# Mutating a minibinder against a DUF4332 domain protein

The starting design is an 82-residue minibinder against a DUF4332 domain-containing protein from Candidatus Woesearchaeota. All structures here are models, and the binding effects estimated from them have not been tested experimentally.

Target: MNILKINTLAEAEKAMKEIGVSTEGIEQMKKKAIHKVIKLKGLDIRAANILKQQILSIGGDLACSKKASMLKGNKTDAILMGTLKQYEQLIPKLEKQPYGLQKIKEKLKSILI

Starting binder: DSDSDLDMIYVPTESESESEGEGEYGGRSKREVLRFARWMIRLPKKNIRKLARQGGAAADALRKVQSDLRDAQAVVAEVEAQ

Predicted complex (target, then binder):
């Protein structure tokens, strides 16, 4: 058993090709091999709560304070956690959401390239 | 329903879109807090149904969604008591 250090889609593809994964299988799976931890600063309290529910529904996570979950204050920092596949699935869920989530959607799209 | 997430878009009123300030709930009125919190109660409930169908693979996420549901319900109870 060897732990791989895979940080890019190209590295994921190379590792999968080496063991004989099909081209279709690589396209389906490579985004599952890249996990990104994203700090979000100054997020609207309401946006943080929406975002958490959306990412939890697809297997990712969002860390935020109890104060944020109780809707206290205006803004909060949060830590979004997930694979690139999960972020790909998250994007359409943010399409029409308010409170600055459109900007988060666009930032997520940029990391998938 | 093939994707109930598309039906769970929060649509703020004009006052909610513009409200920002000081205080316990960031300058939002009791009515504004209740409106959002009551909507938030519905989103975790949909997620509970979805995640429960996935069995043990989703157990951790289900527990977190249930905790967030309790928090949203606590907000409603707290504000209604004021």

The binder's second helix lies against the target helix bearing Arg46, Ile50 and Gln53, while its third reaches target Lys52, Leu56, Lys66 and Met70. One binder loop follows target Lys96 to Tyr99, and another meets target Leu71 to Gly73. All mutations are in the binder, and each candidate is compared with the working design, the best so far.

## Tyr25Val, Asn47Ala, Lys50Tyr

Tyr25 rests against target Leu71 and Lys72, Asn47 hydrogen-bonds to target Gln53, and Lys50 sits near the like-charged target Lys93. This candidate is predicted to bind far worse. None of the replacements keeps a steady contact, the pose shifts, and binder Glu24 loses its salt bridge to target Lys72. Shortening Tyr25 and Asn47 may remove support at both sites.

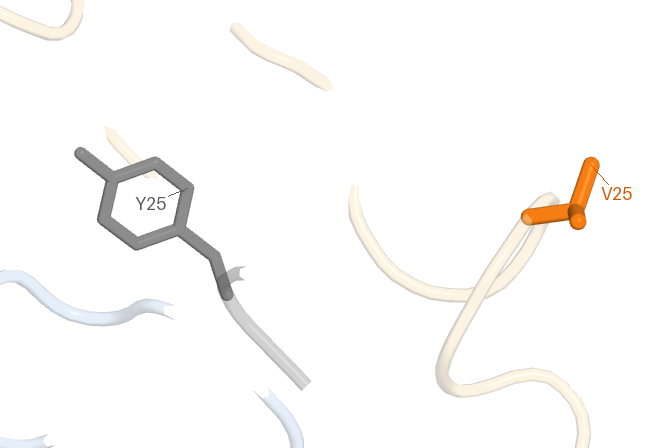
Tyr25Val with the old binder overlaid on the new pose, old side chain gray and new orange, and no target residue (blue in other close-ups) near enough to draw. Here and below, any dashes link polar atoms that lie close in one sampled model; the text follows the consensus of the predictions, so the two can differ.

## Leu43Val, Lys64Gln

Leu43 touches target Gln53, while Lys64 lies against target Leu56 and pairs with target Asp61. The score is essentially unchanged. Val43 still reaches Gln53, and Gln64 keeps Leu56 while trading the salt bridge for a hydrogen bond to target Lys52, so that bridge appears replaceable.

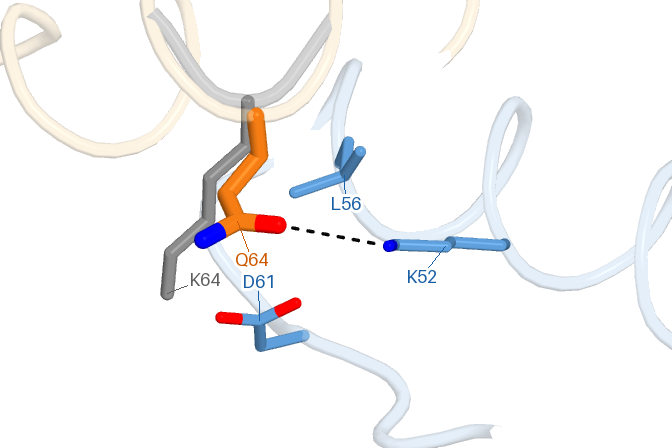
Lys64Gln with target Lys52, Leu56 and Asp61.

## Tyr25Phe, Gly26Trp, Phe36His

Tyr25 hydrogen-bonds to target Lys72, Gly26 grazes target Gly73 and Asn74, and Phe36 nestles among target Arg46, Ile50, Leu71 and Tyr99. Together these mutations are expected to hurt greatly. Phe25 and Trp26 sit free of the target, His36 loses Tyr99, and binder Glu24 again loses its salt bridge. A disturbed loop or a more polar ring at 36 could be responsible.

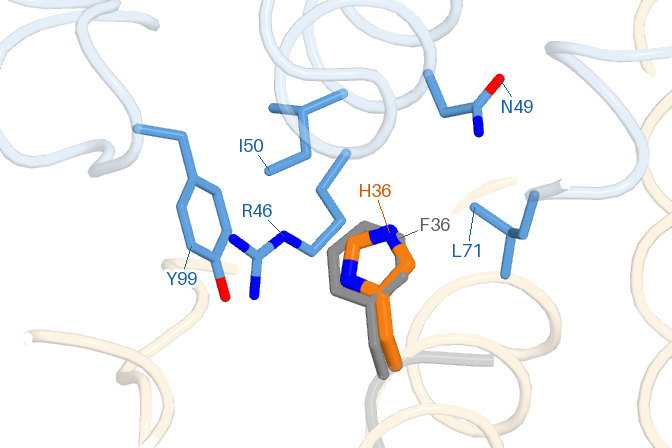
Phe36His with target Arg46, Asn49, Ile50, Leu71 and Tyr99.

## Asp3Glu, Glu16Phe

Asp3 has no lasting target contact, and Glu16 has a backbone hydrogen bond with target Arg46. Predicted binding stays about level. Neither replacement engages the target, and binder Glu20 loses its salt bridge to target Lys75, suggesting these interactions are peripheral.

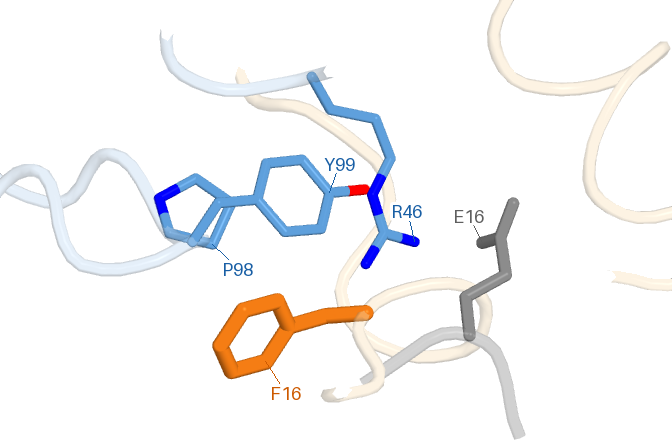
Glu16Phe with target Arg46, Pro98 and Tyr99.

## Glu24Arg, Leu51Gln, Val65Gly

Glu24 pairs with target Lys72, Leu51 brushes target Leu56 and Ser57, and Val65 leans on Leu56. The candidate is inferior by the score. Arg24 keeps a backbone bond to target Gly73 but puts a positive charge beside Lys72, Gln51 only skims Leu56, and Gly65 loses it. The missing salt bridge and a helix-loosening glycine are both plausible costs.

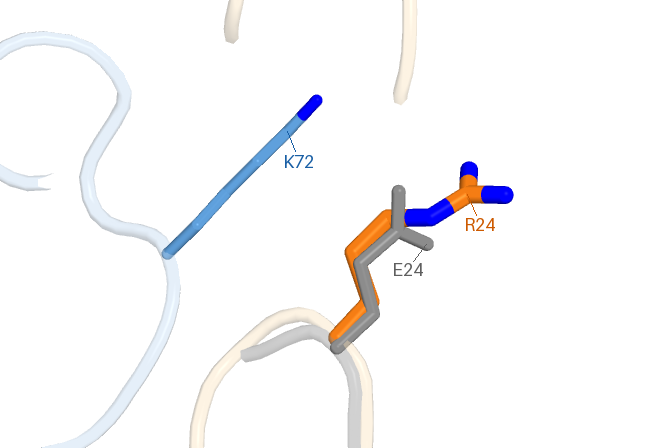
Glu24Arg with target Lys72.

## Glu24Asn, Leu43Asp

Glu24 offsets the charge of target Lys72, and Leu43 covers target Gln53. The pair is predicted to weaken binding sharply. Asn24 offers Lys72 a hydrogen bond in place of the salt bridge. Asp43 leaves Gln53, and binder Asn47 loses its bonds there too. Since valine is tolerated, position 43 may need a nonpolar side chain.

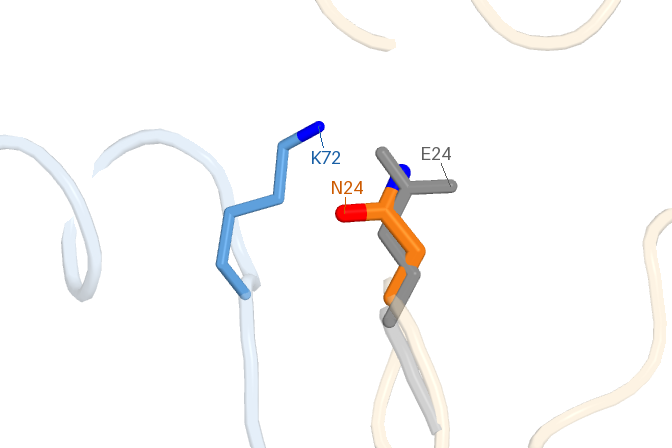
Glu24Asn with target Lys72.

## Asp7Pro, Met8Leu

Asp7 makes no sustained target contact, while Met8 has a backbone hydrogen bond with target Gln97. This candidate is predicted to bind better and becomes the working design. Pro7 stays off the target, and Leu8 keeps the bond. Elsewhere, binder Leu43 gains target Ile50 and binder Asn47 gains target Ser57, while binder Asp5 loses its salt bridge to target Lys93. Proline may stiffen the loop, but neither mutation is tested alone.

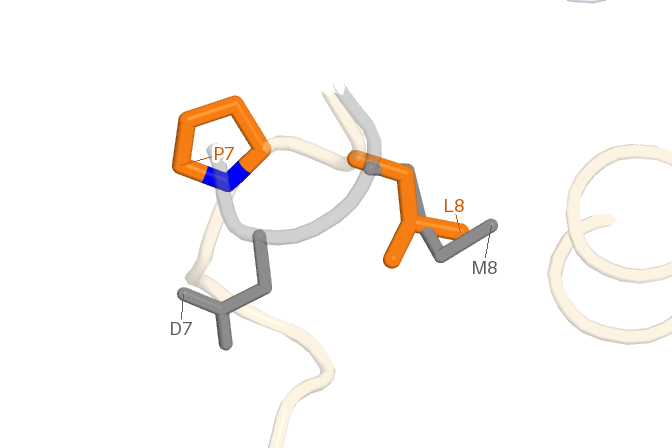
Met8Leu and Asp7Pro, with no target residue close enough to draw.

## Ile9Val, Ser19Pro

Ile9 lies along target Lys96 and Gln97, and Ser19 skims target Arg46. The score hardly moves, so neither mutation is kept. Val9 preserves the same contacts and Pro19 remains marginal, suggesting that isoleucine's extra carbon adds little.

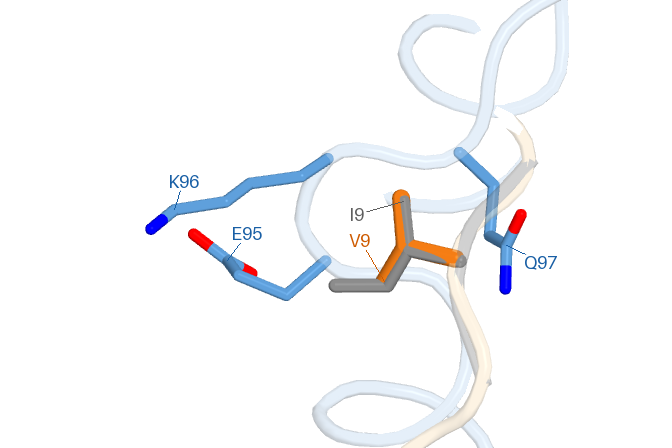
Ile9Val with target Glu95, Lys96 and Gln97.

## Ser19Val, Phe36Leu

Ser19 lies at the fringe of target Arg46, whereas Phe36 spans target Arg46, Ile50, Leu71 and Tyr99. The changes are expected to hurt. Val19 drifts off the target, Leu36 retains only Arg46 and Leu71, and binder Tyr10 loses its backbone bond to target Gln97. Leucine probably covers this patch less well than phenylalanine's flat ring.

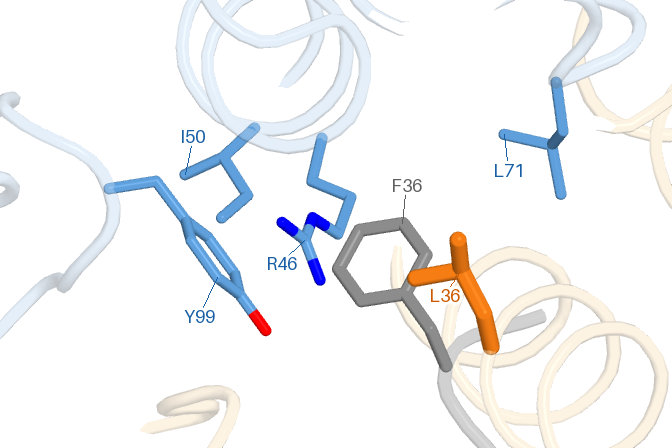
Phe36Leu with target Arg46, Ile50, Leu71 and Tyr99.

## Leu8Tyr, Tyr10His, Phe36Trp

Leu8 and Tyr10 have backbone bonds with target Gln97, Tyr10 also covers target Pro98 and Tyr99, and Phe36 occupies the patch around target Ile50. By the score, this candidate is far inferior. Trp36 keeps phenylalanine's contacts, but Tyr8 only brushes target Lys96, His10 disengages, and binder Pro12 loses Pro98 and Tyr99. The loop peeling away is the likelier cause, though tryptophan may contribute.

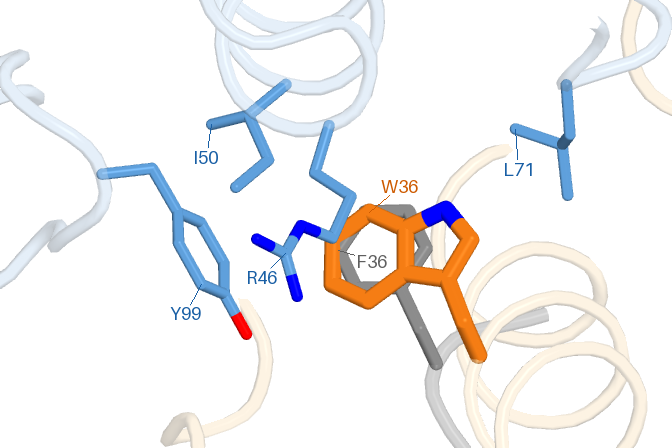
Phe36Trp with target Arg46, Ile50, Leu71 and Tyr99.

## Pro12Ala, Lys64Leu, Asp68Thr

Pro12 sits against target Pro98 and Tyr99, Lys64 pairs with target Asp61, and Asp68 pairs with target Lys52. The candidate is predicted to bind worse. Ala12 keeps its contacts, Leu64 retains target Leu56, and Thr68 still touches Lys52 and hydrogen-bonds to target Gln53, but the salt bridges are gone. As Gln64 manages without one, the lost charge at 68 is the stronger suspect.

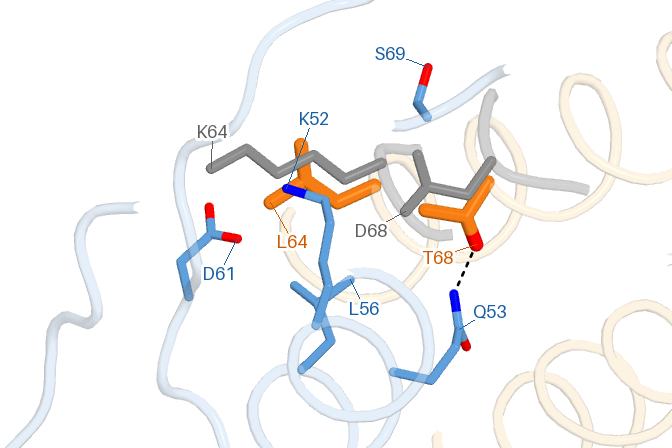
Asp68Thr and Lys64Leu with target Lys52, Gln53, Leu56, Asp61 and Ser69.

## Leu8Met, Glu24Leu, Leu51Ile

Leu8 has its backbone bond with target Gln97, Glu24 pairs with target Lys72, and Leu51 grazes target Leu56 and Ser57. A large weakening of binding is predicted. Met8 keeps the bond, Ile51 loses touch, and Leu24 meets Lys72 without balancing its charge. The lost salt bridge is a theme shared with Arg24 and Asn24, although undoing Met8Leu may also cost something.

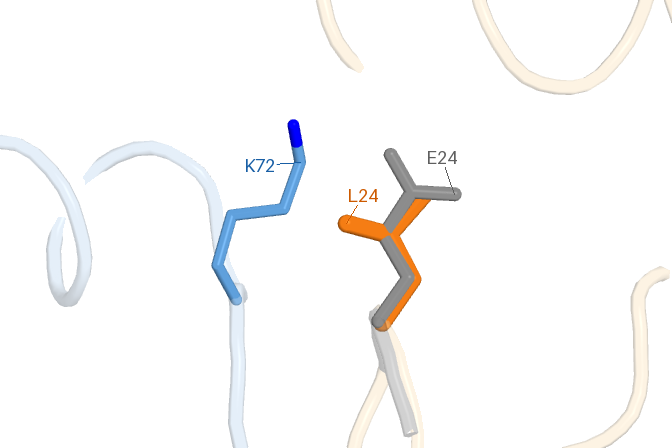
Glu24Leu with target Lys72.

## Ser17Leu, Glu18Gln, Trp39Phe

Ser17 and Glu18 make no steady contact from the first helix, while Trp39 rests on target Ile50. This candidate is superior by the score and becomes the working design. Leu17 just reaches target Tyr99, Gln18 stays free, and Phe39 keeps Ile50. Binder Phe36 gains target Asn49, while the recently added contacts of binder Leu43 and Asn47 disappear. These small shifts do not clearly explain the gain.

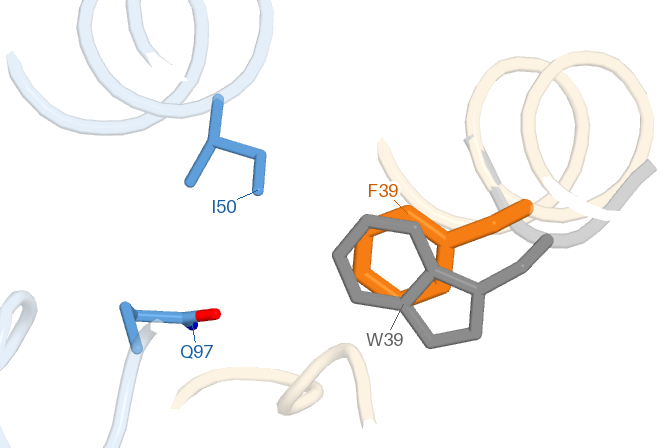
Trp39Phe with target Ile50 and Gln97.

## Pro12Gln, Leu51Met, Asp71Ser

Pro12 touches target Pro98 and Tyr99, and Leu51 skims target Leu56 and Ser57. Asp71 pairs with target Lys66, hydrogen-bonds to target Ser69 and touches target Met70. The set is expected to hurt badly. Gln12 and Met51 preserve their contacts, but Ser71 loses Met70 and the bond to Ser69, and merely hydrogen-bonds to Lys66. That points to the missing carboxylate, without isolating it.

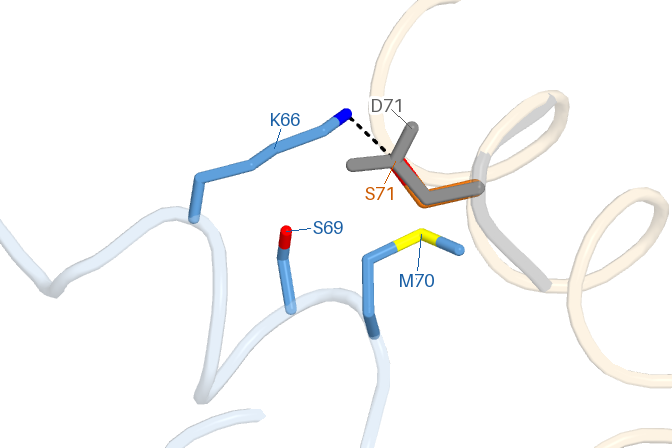
Asp71Ser with target Lys66, Ser69 and Met70.

## Ser2Asn, Glu20Asp

Ser2 is free of the target, and Glu20 now only brushes target Asn74. Binding is predicted to be much the same, so the working design stands. Asn2 stays free, while Asp20 gains a hydrogen bond to Asn74 that is probably too peripheral to matter.

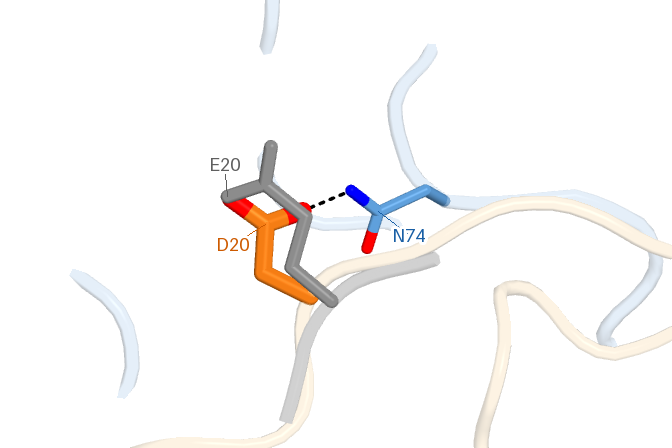
Glu20Asp with target Asn74.

## Ser19Gln, Tyr25Leu, Phe36Arg

Ser19 grazes target Arg46, Tyr25 lies against target Leu71 and Lys72, and Phe36 contacts target Arg46, Asn49, Ile50 and Leu71. The candidate is predicted to bind far worse. Its placement is too uncertain to read contacts from. Arginine would plausibly be unwelcome on a largely nonpolar patch beside Arg46, and losing Tyr25 may compound that.

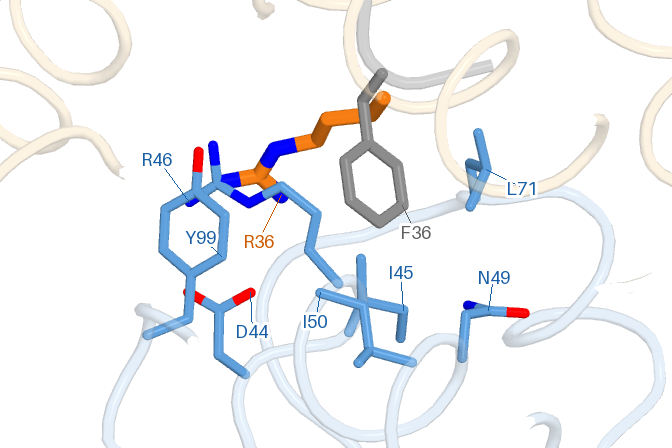
Phe36Arg, overlaid on the earlier design's pose, with target Asp44, Ile45, Arg46, Asn49, Ile50, Leu71 and Tyr99.

## The final design and what the target favors

The best design carries Asp7Pro, Met8Leu, Ser17Leu, Glu18Gln and Trp39Phe. It is predicted to bind better than the start, with a confidently modeled interface.

Final binder: DSDSDLPLIYVPTESELQSEGEGEYGGRSKREVLRFARFMIRLPKKNIRKLARQGGAAADALRKVQSDLRDAQAVVAEVEAQ

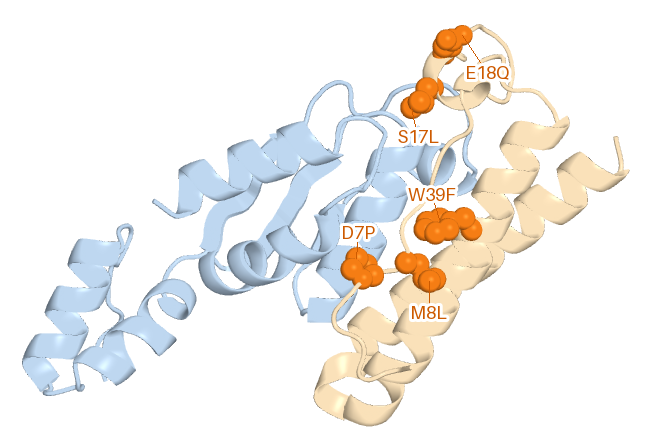
The final complex, target pale blue and binder pale orange, with side chains that differ from the start as orange spheres.

Every candidate combines mutations, so individual preferences are inferences. The predictions favor a nonpolar center: binder Phe36 against target Ile50 and Leu71, Phe39 beside it, and leucine or valine at 43, with Asn47 hydrogen-bonding to target Gln53. Around that, they favor acids facing the target's lysines: binder Glu24 to Lys72, Asp68 to Lys52, and Asp71 to Lys66. In the binder's loops, they favor keeping Tyr25 against target Leu71 and Lys72, and residues 8 to 12, including Tyr10, along target Lys96 to Tyr99.

Binder positions 2, 3, 16 and 20 look tolerant, as do valine at 9 and glutamine at 64. The models argue against removing the lysine-facing acids, putting charge at 36 or 43, or replacing Tyr25 or Phe36, even with another aromatic residue.